Mutating a minibinder against a bacterial Sel1 repeat family protein

Target sequence: MINPKQRLIAVCSLIFLFATFPSQAGLEEGMEANQKGDRQTAFNEFRAASFAGDERAFGKLGGMYLYGLGTEKDYVKAYAWFGLSAQMGDRYGQRFQDAASSAMTPKQVGDAERLLQEYREQLNLSETSHDQ

Starting sequence of the 67-residue minibinder: QDEEEREYEEEHSERLLNALKDGDAGVSEEELKELLKKISGIKDPAEVLEVLLDFYAEALKRKKAAQ

Co-folded model of the target and the binder:
């Protein structure tokens, strides 16, 4: 039988480990949840990482909206997040935007462009310098 | 670097394939079999993703046009 002192030390060690390892909300937790098939957690973590400015999460979040994983399918939001991903150097981002827009009406594309601009402002990102 | 990019490519390719299998783009079983045969001969993860993206986008476009 473990004596009370050893039990207290073990419990304190577990609590201390929790307290000394801050929650790693973000990209890596989202990827782990995805591997386990926990789509809701993956979506929440990718979304949190994206709004915290982790550019590597933008395309993953865009994919969650495009496919309806952990959230309802939303081509408008997918378009916007893949647009941010492209702006930050994702060479597939525009290809994914094109796929999303293939399923959208002109009105929805307009909504998606406005949403992309709102996200740029919220994340303090500049637009590309292409004036054409 | 390369490993991170490869993981991105492979993850999205898996997602695109799953979406196609679930009927997202209205692709027939025969079209899907032909697609799987085409990509089975491709070793480059970037090329696989590009092929799947092109197929998915065109299928969505056809599905929308048929509404």
């Amino acid at each position: 039988m473990i004596n009370p002192k050893q039990r207290l030390i073990a419990v304190c060690s577990l609590i201390f480990l929790f307290a000394t390892f801050p929650s790693q909300a973000g990209l890596e937790e989202g990827m782990e949840a995805n591997q386990k098939g926990d789509r809701q957690t993956a979506f929440n973590e990718f979304r949190a990482a994206s709004f915290a400015g982790d550019e590597r999460a933008f395309g993953k979040l865009g994919g969650m909206y495009l496919y309806g994983l952990g959230t309802e399918k939303d081509y408008v939001k997918a378009y916007a997040w893949f647009g941010l991903s492209a702006q930050m150097g994702d060479r597939y981002g525009q290809r994914f935007q094109d796929a999303a827009s293939s399923a959208m009406t002109p009105k929805q594309v307009g909504d998606a462009e406005r949403l992309l601009q709102e996200y740029r402002e919220q994340l303090n990102l500049s637009e590309t310098s292409h004036d054409q | 670097q390369d490993e991170e990019e490869r993981e991105y490519e492979e993850e999205h390719s898996e997602r695109l394939l799953n979406a196609l299998k679930d009927g997202d783009a209205g692709v027939s079983e025969e079209e899907l079999k032909e697609l799987l045969k085409k990509i089975s001969g491709i070793k480059d993860p970037a090329e696989v993703l590009e092929v799947l993206l092109d197929f998915y986008a065109e299928a969505l476009k056809r599905k929308k046009a048929a509404q």

Every structure and every effect on binding described here is a computer prediction, not a measurement.

1. Does R15Y+Y56E reduce the binder's predicted affinity relative to the starting design, our first baseline? Yes, sharply, so the baseline stays. Binder R15, in helix 1, lies against target Y67, whereas tyrosine only grazes target R95 and F96. Binder Y56, in helix 3, rests on target L66, where glutamate, a poor partner for leucine, finds no lasting contact. The binder shifts, losing among other contacts its E5 salt bridge to target R91. Either mutation could be responsible.

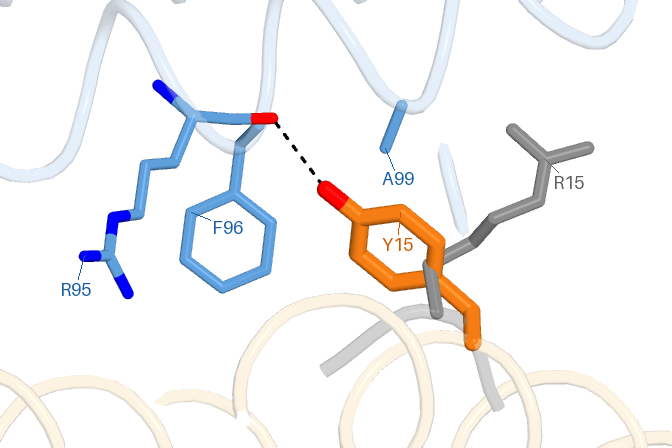
R15Y near target R95, F96 and A99, with the old binder laid onto the new pose, the old side chain gray, the new one orange and target residues blue. In every panel, a dashed line is a polar contact in that particular model; a bond that most other predictions lack is treated as absent in the text.

2. Is the L60R mutant predicted to bind more weakly than the baseline, or more strongly? Far more weakly, the prediction says, and it is discarded. Binder L60, in helix 3, sits against target A103, and with arginine no reliable binding position emerges. A long, charged side chain probably suits this small nonpolar surface badly.

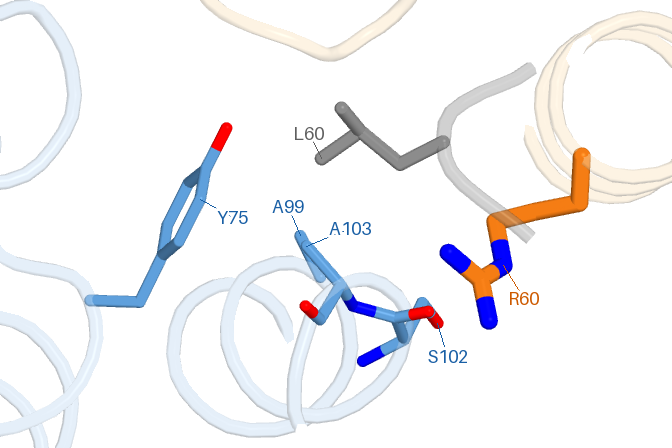
L60R overlaid on the baseline pose, beside target Y75, A99, S102 and A103.

3. Is there any predicted binding penalty from Y8D? Yes, a heavy one, and the baseline stays. Binder Y8, in helix 1, lies against target D90 and Y92 and hydrogen-bonds to D90. The mutant cannot be placed with confidence. Aspartate likely leaves the space unfilled while bringing a negative charge toward the acidic D90.

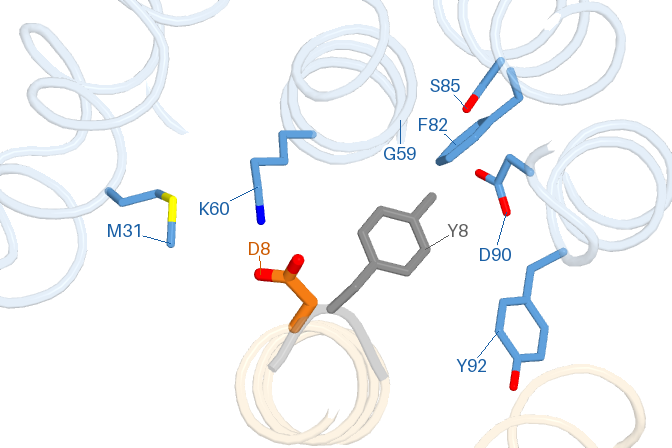
Y8D overlaid on the baseline pose, among target residues including K60, D90 and Y92.

4. Is L53F+A57M an upgrade? No, it is a large predicted downgrade and is dropped. In binder helix 3, L53 touches target F96, and phenylalanine adds target Y92 and R95. Binder A57 touches target A99, and methionine adds target D98. Elsewhere contacts come and go, with binder E50 losing its hydrogen bond to the target R95 backbone. The contacts do not explain so large a drop, but touching more residues evidently need not mean fitting better.

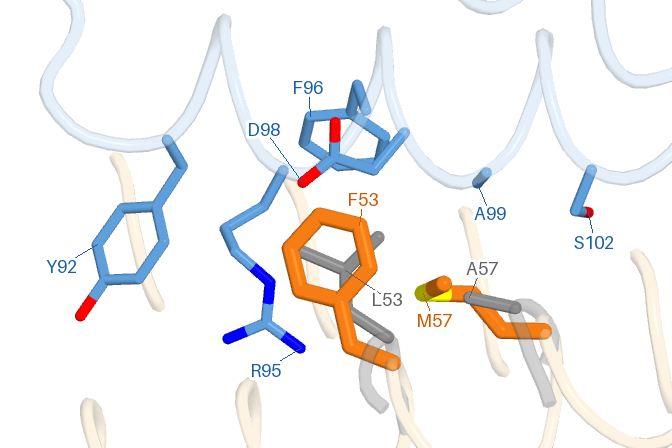
L53F+A57M with target Y92, R95, F96, D98, A99 and S102.

5. Should E5I+L16F be considered a downgrade from the baseline? Yes, a steep one in the prediction, so it is not kept. In binder helix 1, E5 forms a salt bridge with target R91 and L16 rests on target Y67. The mutant has no dependable pose. Isoleucine cannot pair with arginine and phenylalanine may crowd Y67, but their effects cannot be separated.

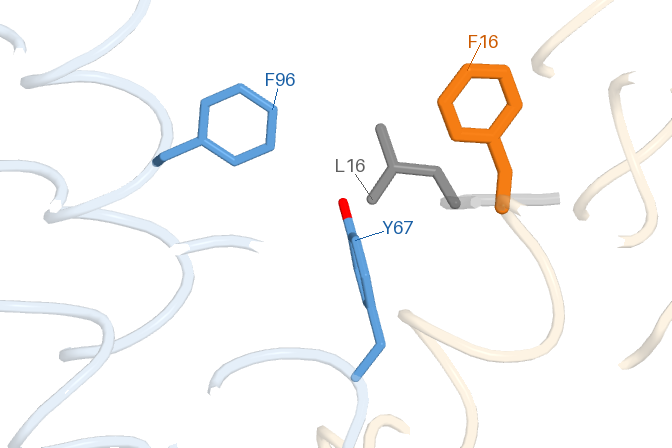
L16F overlaid on the baseline pose, near target Y67 and F96.

6. Does E9F+L53Y reduce predicted affinity? Yes, greatly, and the baseline holds. Binder E9, in helix 1, makes a salt bridge with target R91 and both touches and hydrogen-bonds to target Y92. Phenylalanine can make neither polar bond, while tyrosine adds bulk where binder L53 meets target F96. The mutant's placement is uncertain, as is each mutation's share of the loss.

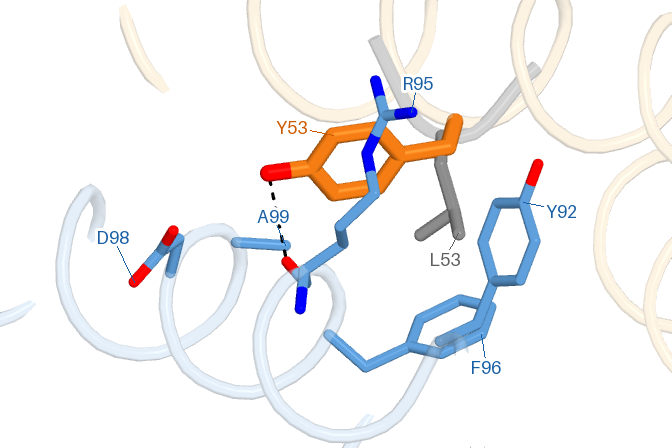
L53Y with target Y92, R95, F96, D98 and A99.

7. Would E9D+A46V be expected to bind more weakly than the baseline, or more strongly? Much more weakly, according to the prediction, and it is set aside. Aspartate keeps the charge of binder E9 but has less reach toward target R91 and Y92. Valine enlarges binder A46, a helix 3 residue that only brushes Y92. Both changes look mild, yet no convincing pose is found, and the original contacts do not show which matters.

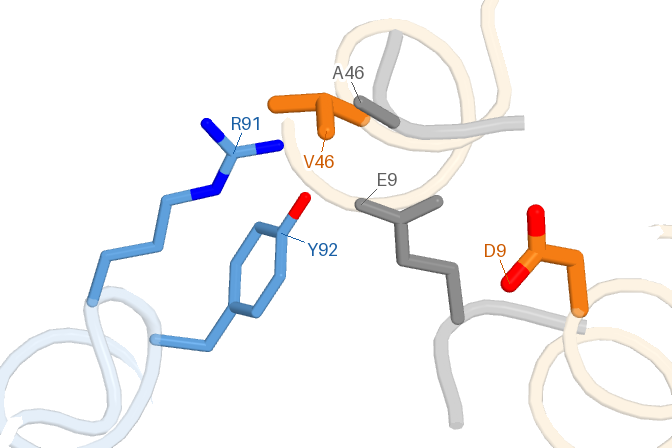
E9D+A46V overlaid on the baseline pose, beside target R91 and Y92.

8. Does L16D carry a predicted binding penalty? Yes, a severe one, so leucine stays. Binder L16 offers target Y67 a nonpolar surface, and with aspartate the complex cannot be modelled reliably. A short, charged group is probably costly to bury against that ring.

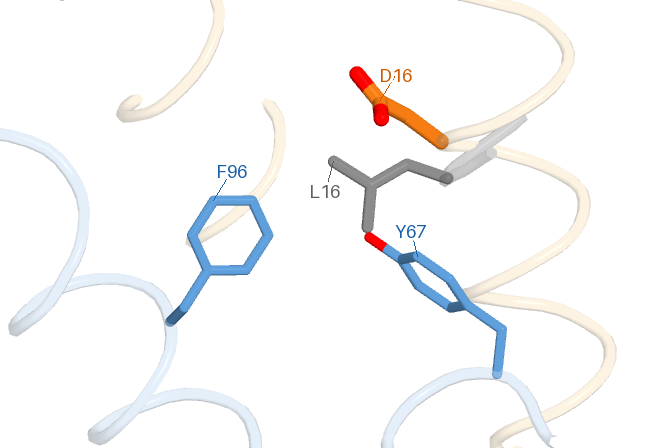
L16D overlaid on the baseline pose, near target Y67 and F96.

9. Is Y8F an upgrade? No, it is a predicted downgrade and is not adopted. Removing the hydroxyl of binder Y8 removes its hydrogen bond to target D90, and the remaining ring keeps no consistent contact with the target. Binder K64 also leaves target T105. The hydroxyl may be what holds a rigid ring in place here.

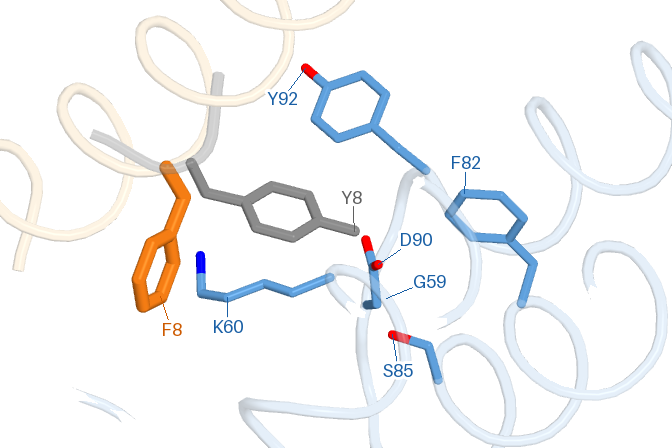
Y8F among target G59, K60, F82, S85, D90 and Y92.

10. Should K61I count as a downgrade? Yes, it is predicted to bind more weakly, and the baseline stands. Binder K61, in helix 3, hardly reaches target S102, whereas isoleucine settles against it. However, binder K64 trades its packing on target M104 and T105 for a hydrogen bond to the M104 backbone, and binder E50 loses its backbone bond to target R95. These losses may outweigh the local gain.

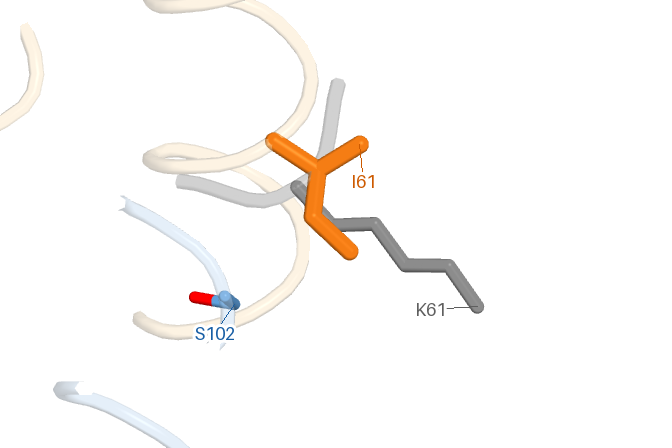
K61I beside target S102.

11. Does R15N reduce predicted affinity? No, it raises it, and this mutant becomes the baseline. Like arginine, asparagine at binder position 15 touches target Y67, and it adds target L69. Binder H12 gains a hydrogen bond to Y67 and binder L49 reaches target F96, although binder A19 loosens from Y67 and the E50 backbone bond to target R95 goes. A compact, neutral side chain may let helix 1 sit better around Y67.

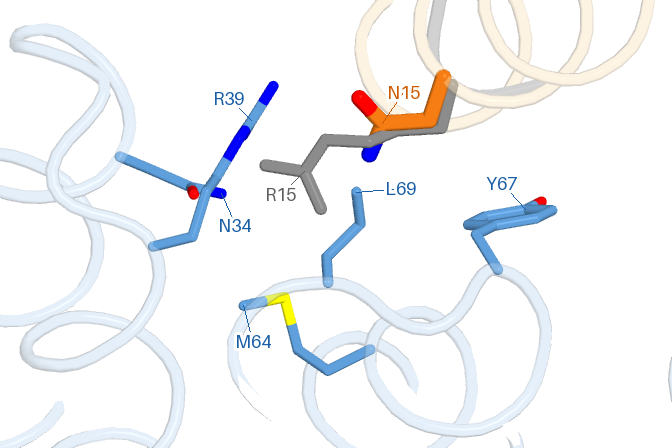
R15N with target N34, R39, M64, Y67 and L69.

12. Is L16N+L60Y predicted to bind more weakly than the new baseline, or more strongly? Far more weakly, as modelled, so it is dropped. A polar amide replaces the binder leucine on target Y67, a large ring replaces the one on target A103, and no trustworthy pose results. This fits the earlier losses at both positions without singling out either.

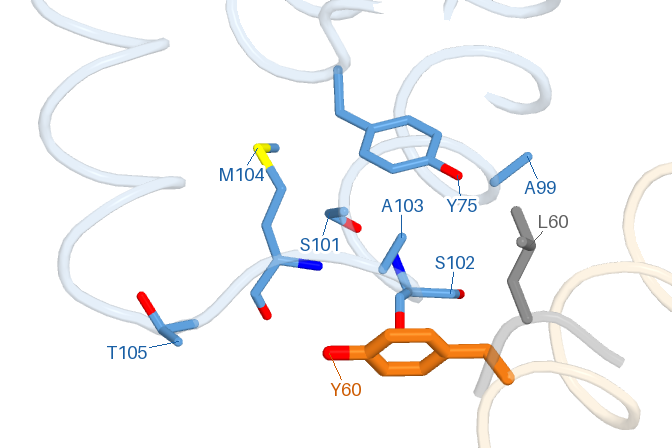
L60Y overlaid on the baseline pose, near target residues including Y75, A99 and A103.

13. Any predicted penalty from E5Q+L49V? Yes, a large one, and neither mutation is kept. Glutamine gives up the binder E5 salt bridge and only skims target R91 and Y92. In helix 3, binder L49 spans target Y92 and F96, but the shorter valine reaches only Y92. Binder Y56 gains target Y67, while binder H12 loses a hydrogen bond to the target G59 backbone. Lost charge and lost reach may both contribute.

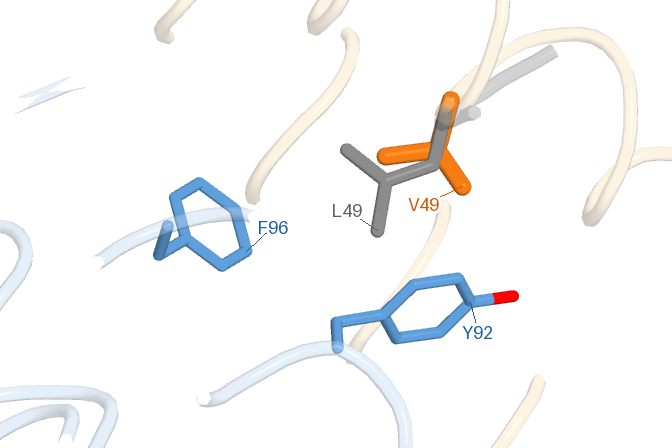
L49V beside target Y92 and F96.

14. Is Y8M an upgrade? No, it is more of a predicted sidegrade, so tyrosine stays. Binder Y8 contacts target G59, D90 and Y92, whereas methionine only grazes D90. The salt bridges from binder E4 to target R56 and from binder E9 to target R91 also go. New packing may compensate, with binder L16 on target F96 and binder A19 and Y56 on target Y67. The hydrogen bond from position 8 to D90 is therefore not indispensable.

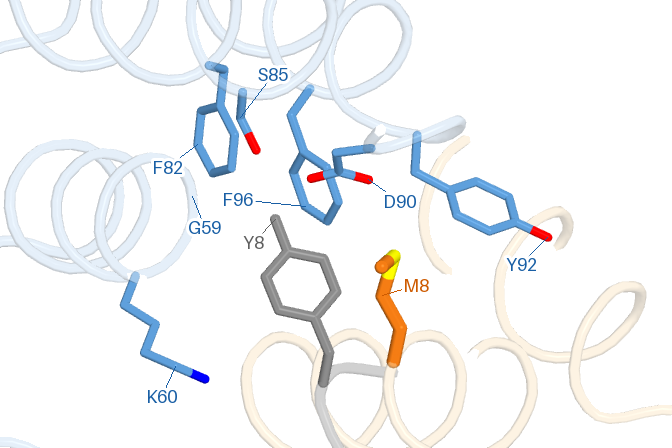
Y8M among target residues including G59, D90, Y92 and F96.

15. Should E9R+A57I be considered a downgrade? No, the prediction makes it essentially a lateral move, and the baseline is unchanged. Arginine at binder position 9 still lies on target Y92 but loses glutamate's bonds to Y92 and R91. Isoleucine at 57 covers target D98 as well as A99, and binder Y56 and L60 also reach A99. Gains here may offset the losses, which include the bond from binder H12 to target Y67.

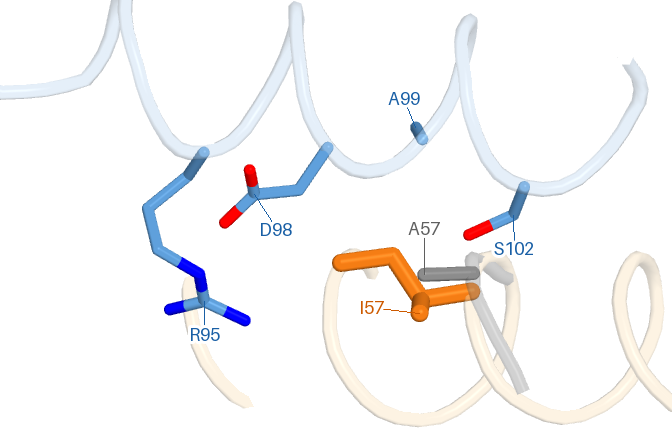
A57I with target R95, D98, A99 and S102.

16. Does E5Y reduce predicted affinity? Yes, it does, and glutamate stays. Tyrosine at binder position 5 lies against target R91 and Y92 and hydrogen-bonds to the backbone of target G89 and R91. It gives up the R91 salt bridge, however, and the links from binder E4 to target R56 and binder H12 to target G59 also disappear. Charge pairing seems worth more here than added surface.

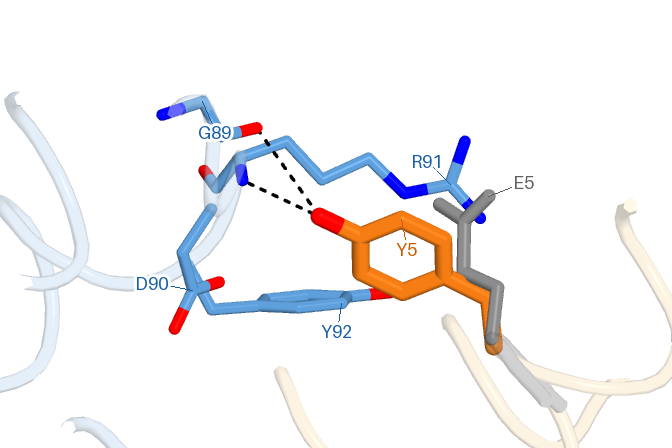
E5Y beside target G89, D90, R91 and Y92.

17. Would L16I+A57I be expected to bind more weakly than the baseline, or more strongly? More strongly, the prediction says, and it becomes the baseline. Isoleucine at binder position 16 preserves the nonpolar contact with target Y67, while at 57 it extends from target A99 to D98. Binder L60 moves from target A103 to A99 and binder K61 meets target S102, though binder E50 stops packing against target R95. Fuller packing along this target helix may help, but neither mutation is tested alone.

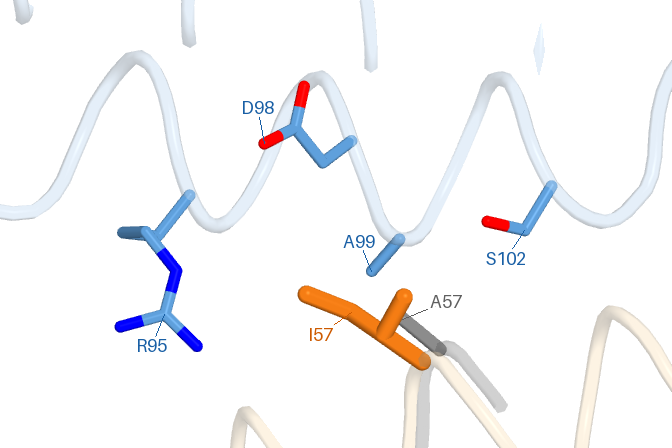
A57I near target R95, D98, A99 and S102.

18. Any predicted binding penalty from A19V+D24E? None, and no bonus either, so the baseline stays. In binder helix 1, valine firms up the faint contact between A19 and target Y67. In the following loop, glutamate keeps the salt bridge that binder D24 makes with target K73. Binder K61 slips off target S102, and the changes appear to balance.

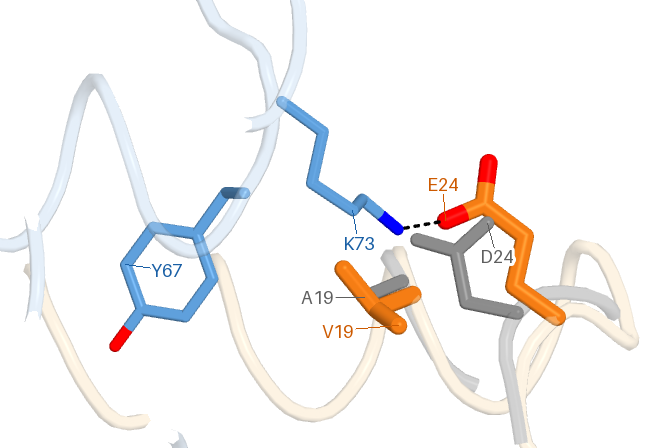
A19V+D24E with target Y67 and K73.

The best design is the mutant from trial 17, carrying R15N+L16I+A57I. Its interface is modelled with confidence, and it is predicted to bind far better than the starting design.

Final sequence: QDEEEREYEEEHSENILNALKDGDAGVSEEELKELLKKISGIKDPAEVLEVLLDFYIEALKRKKAAQ

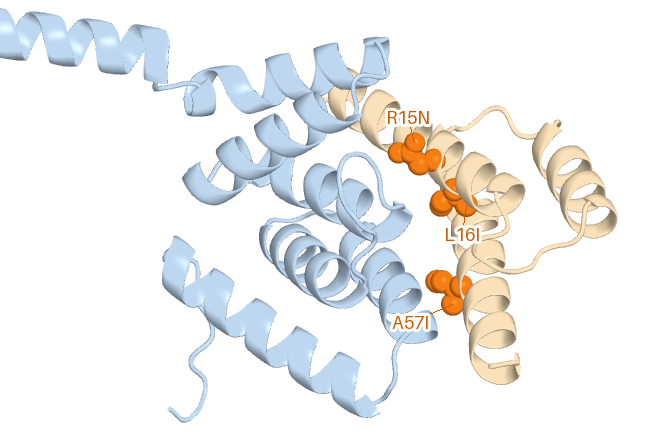
The whole final complex, with the target pale blue, the binder pale orange and the side chains that differ from the start as orange spheres.

The predictions favor a binder that covers target Y67, Y92 and F96 and places acidic residues opposite the nearby arginines. In binder helix 1, they favor glutamate at 5 for target R91, compact asparagine at 15, and leucine or isoleucine at 16 against target Y67. Tyrosine suits position 8 beside target D90, with methionine tolerated. Binder E9 reaches target R91 and Y92, although arginine is tolerated there alongside A57I. Binder H12, never mutated, contacts target G59, Y67, F82 and F96.

In binder helix 3, the favored design has medium-sized aliphatic side chains: L49 and L53 on target F96, and I57 and L60 on target A99. Binder Y56 meets target L66 and Y67, E50 and D54 pair with target R95, and K61 and K64 follow target S102 to T105.

The predictions argue against aspartate at binder positions 8 or 16, phenylalanine at 8, tyrosine at 5, arginine at 60 and isoleucine at 61. Less certainly, since the evidence comes from paired mutations, they also disfavor aromatic rings at 16, 53 or 60 and a shorter side chain at 49.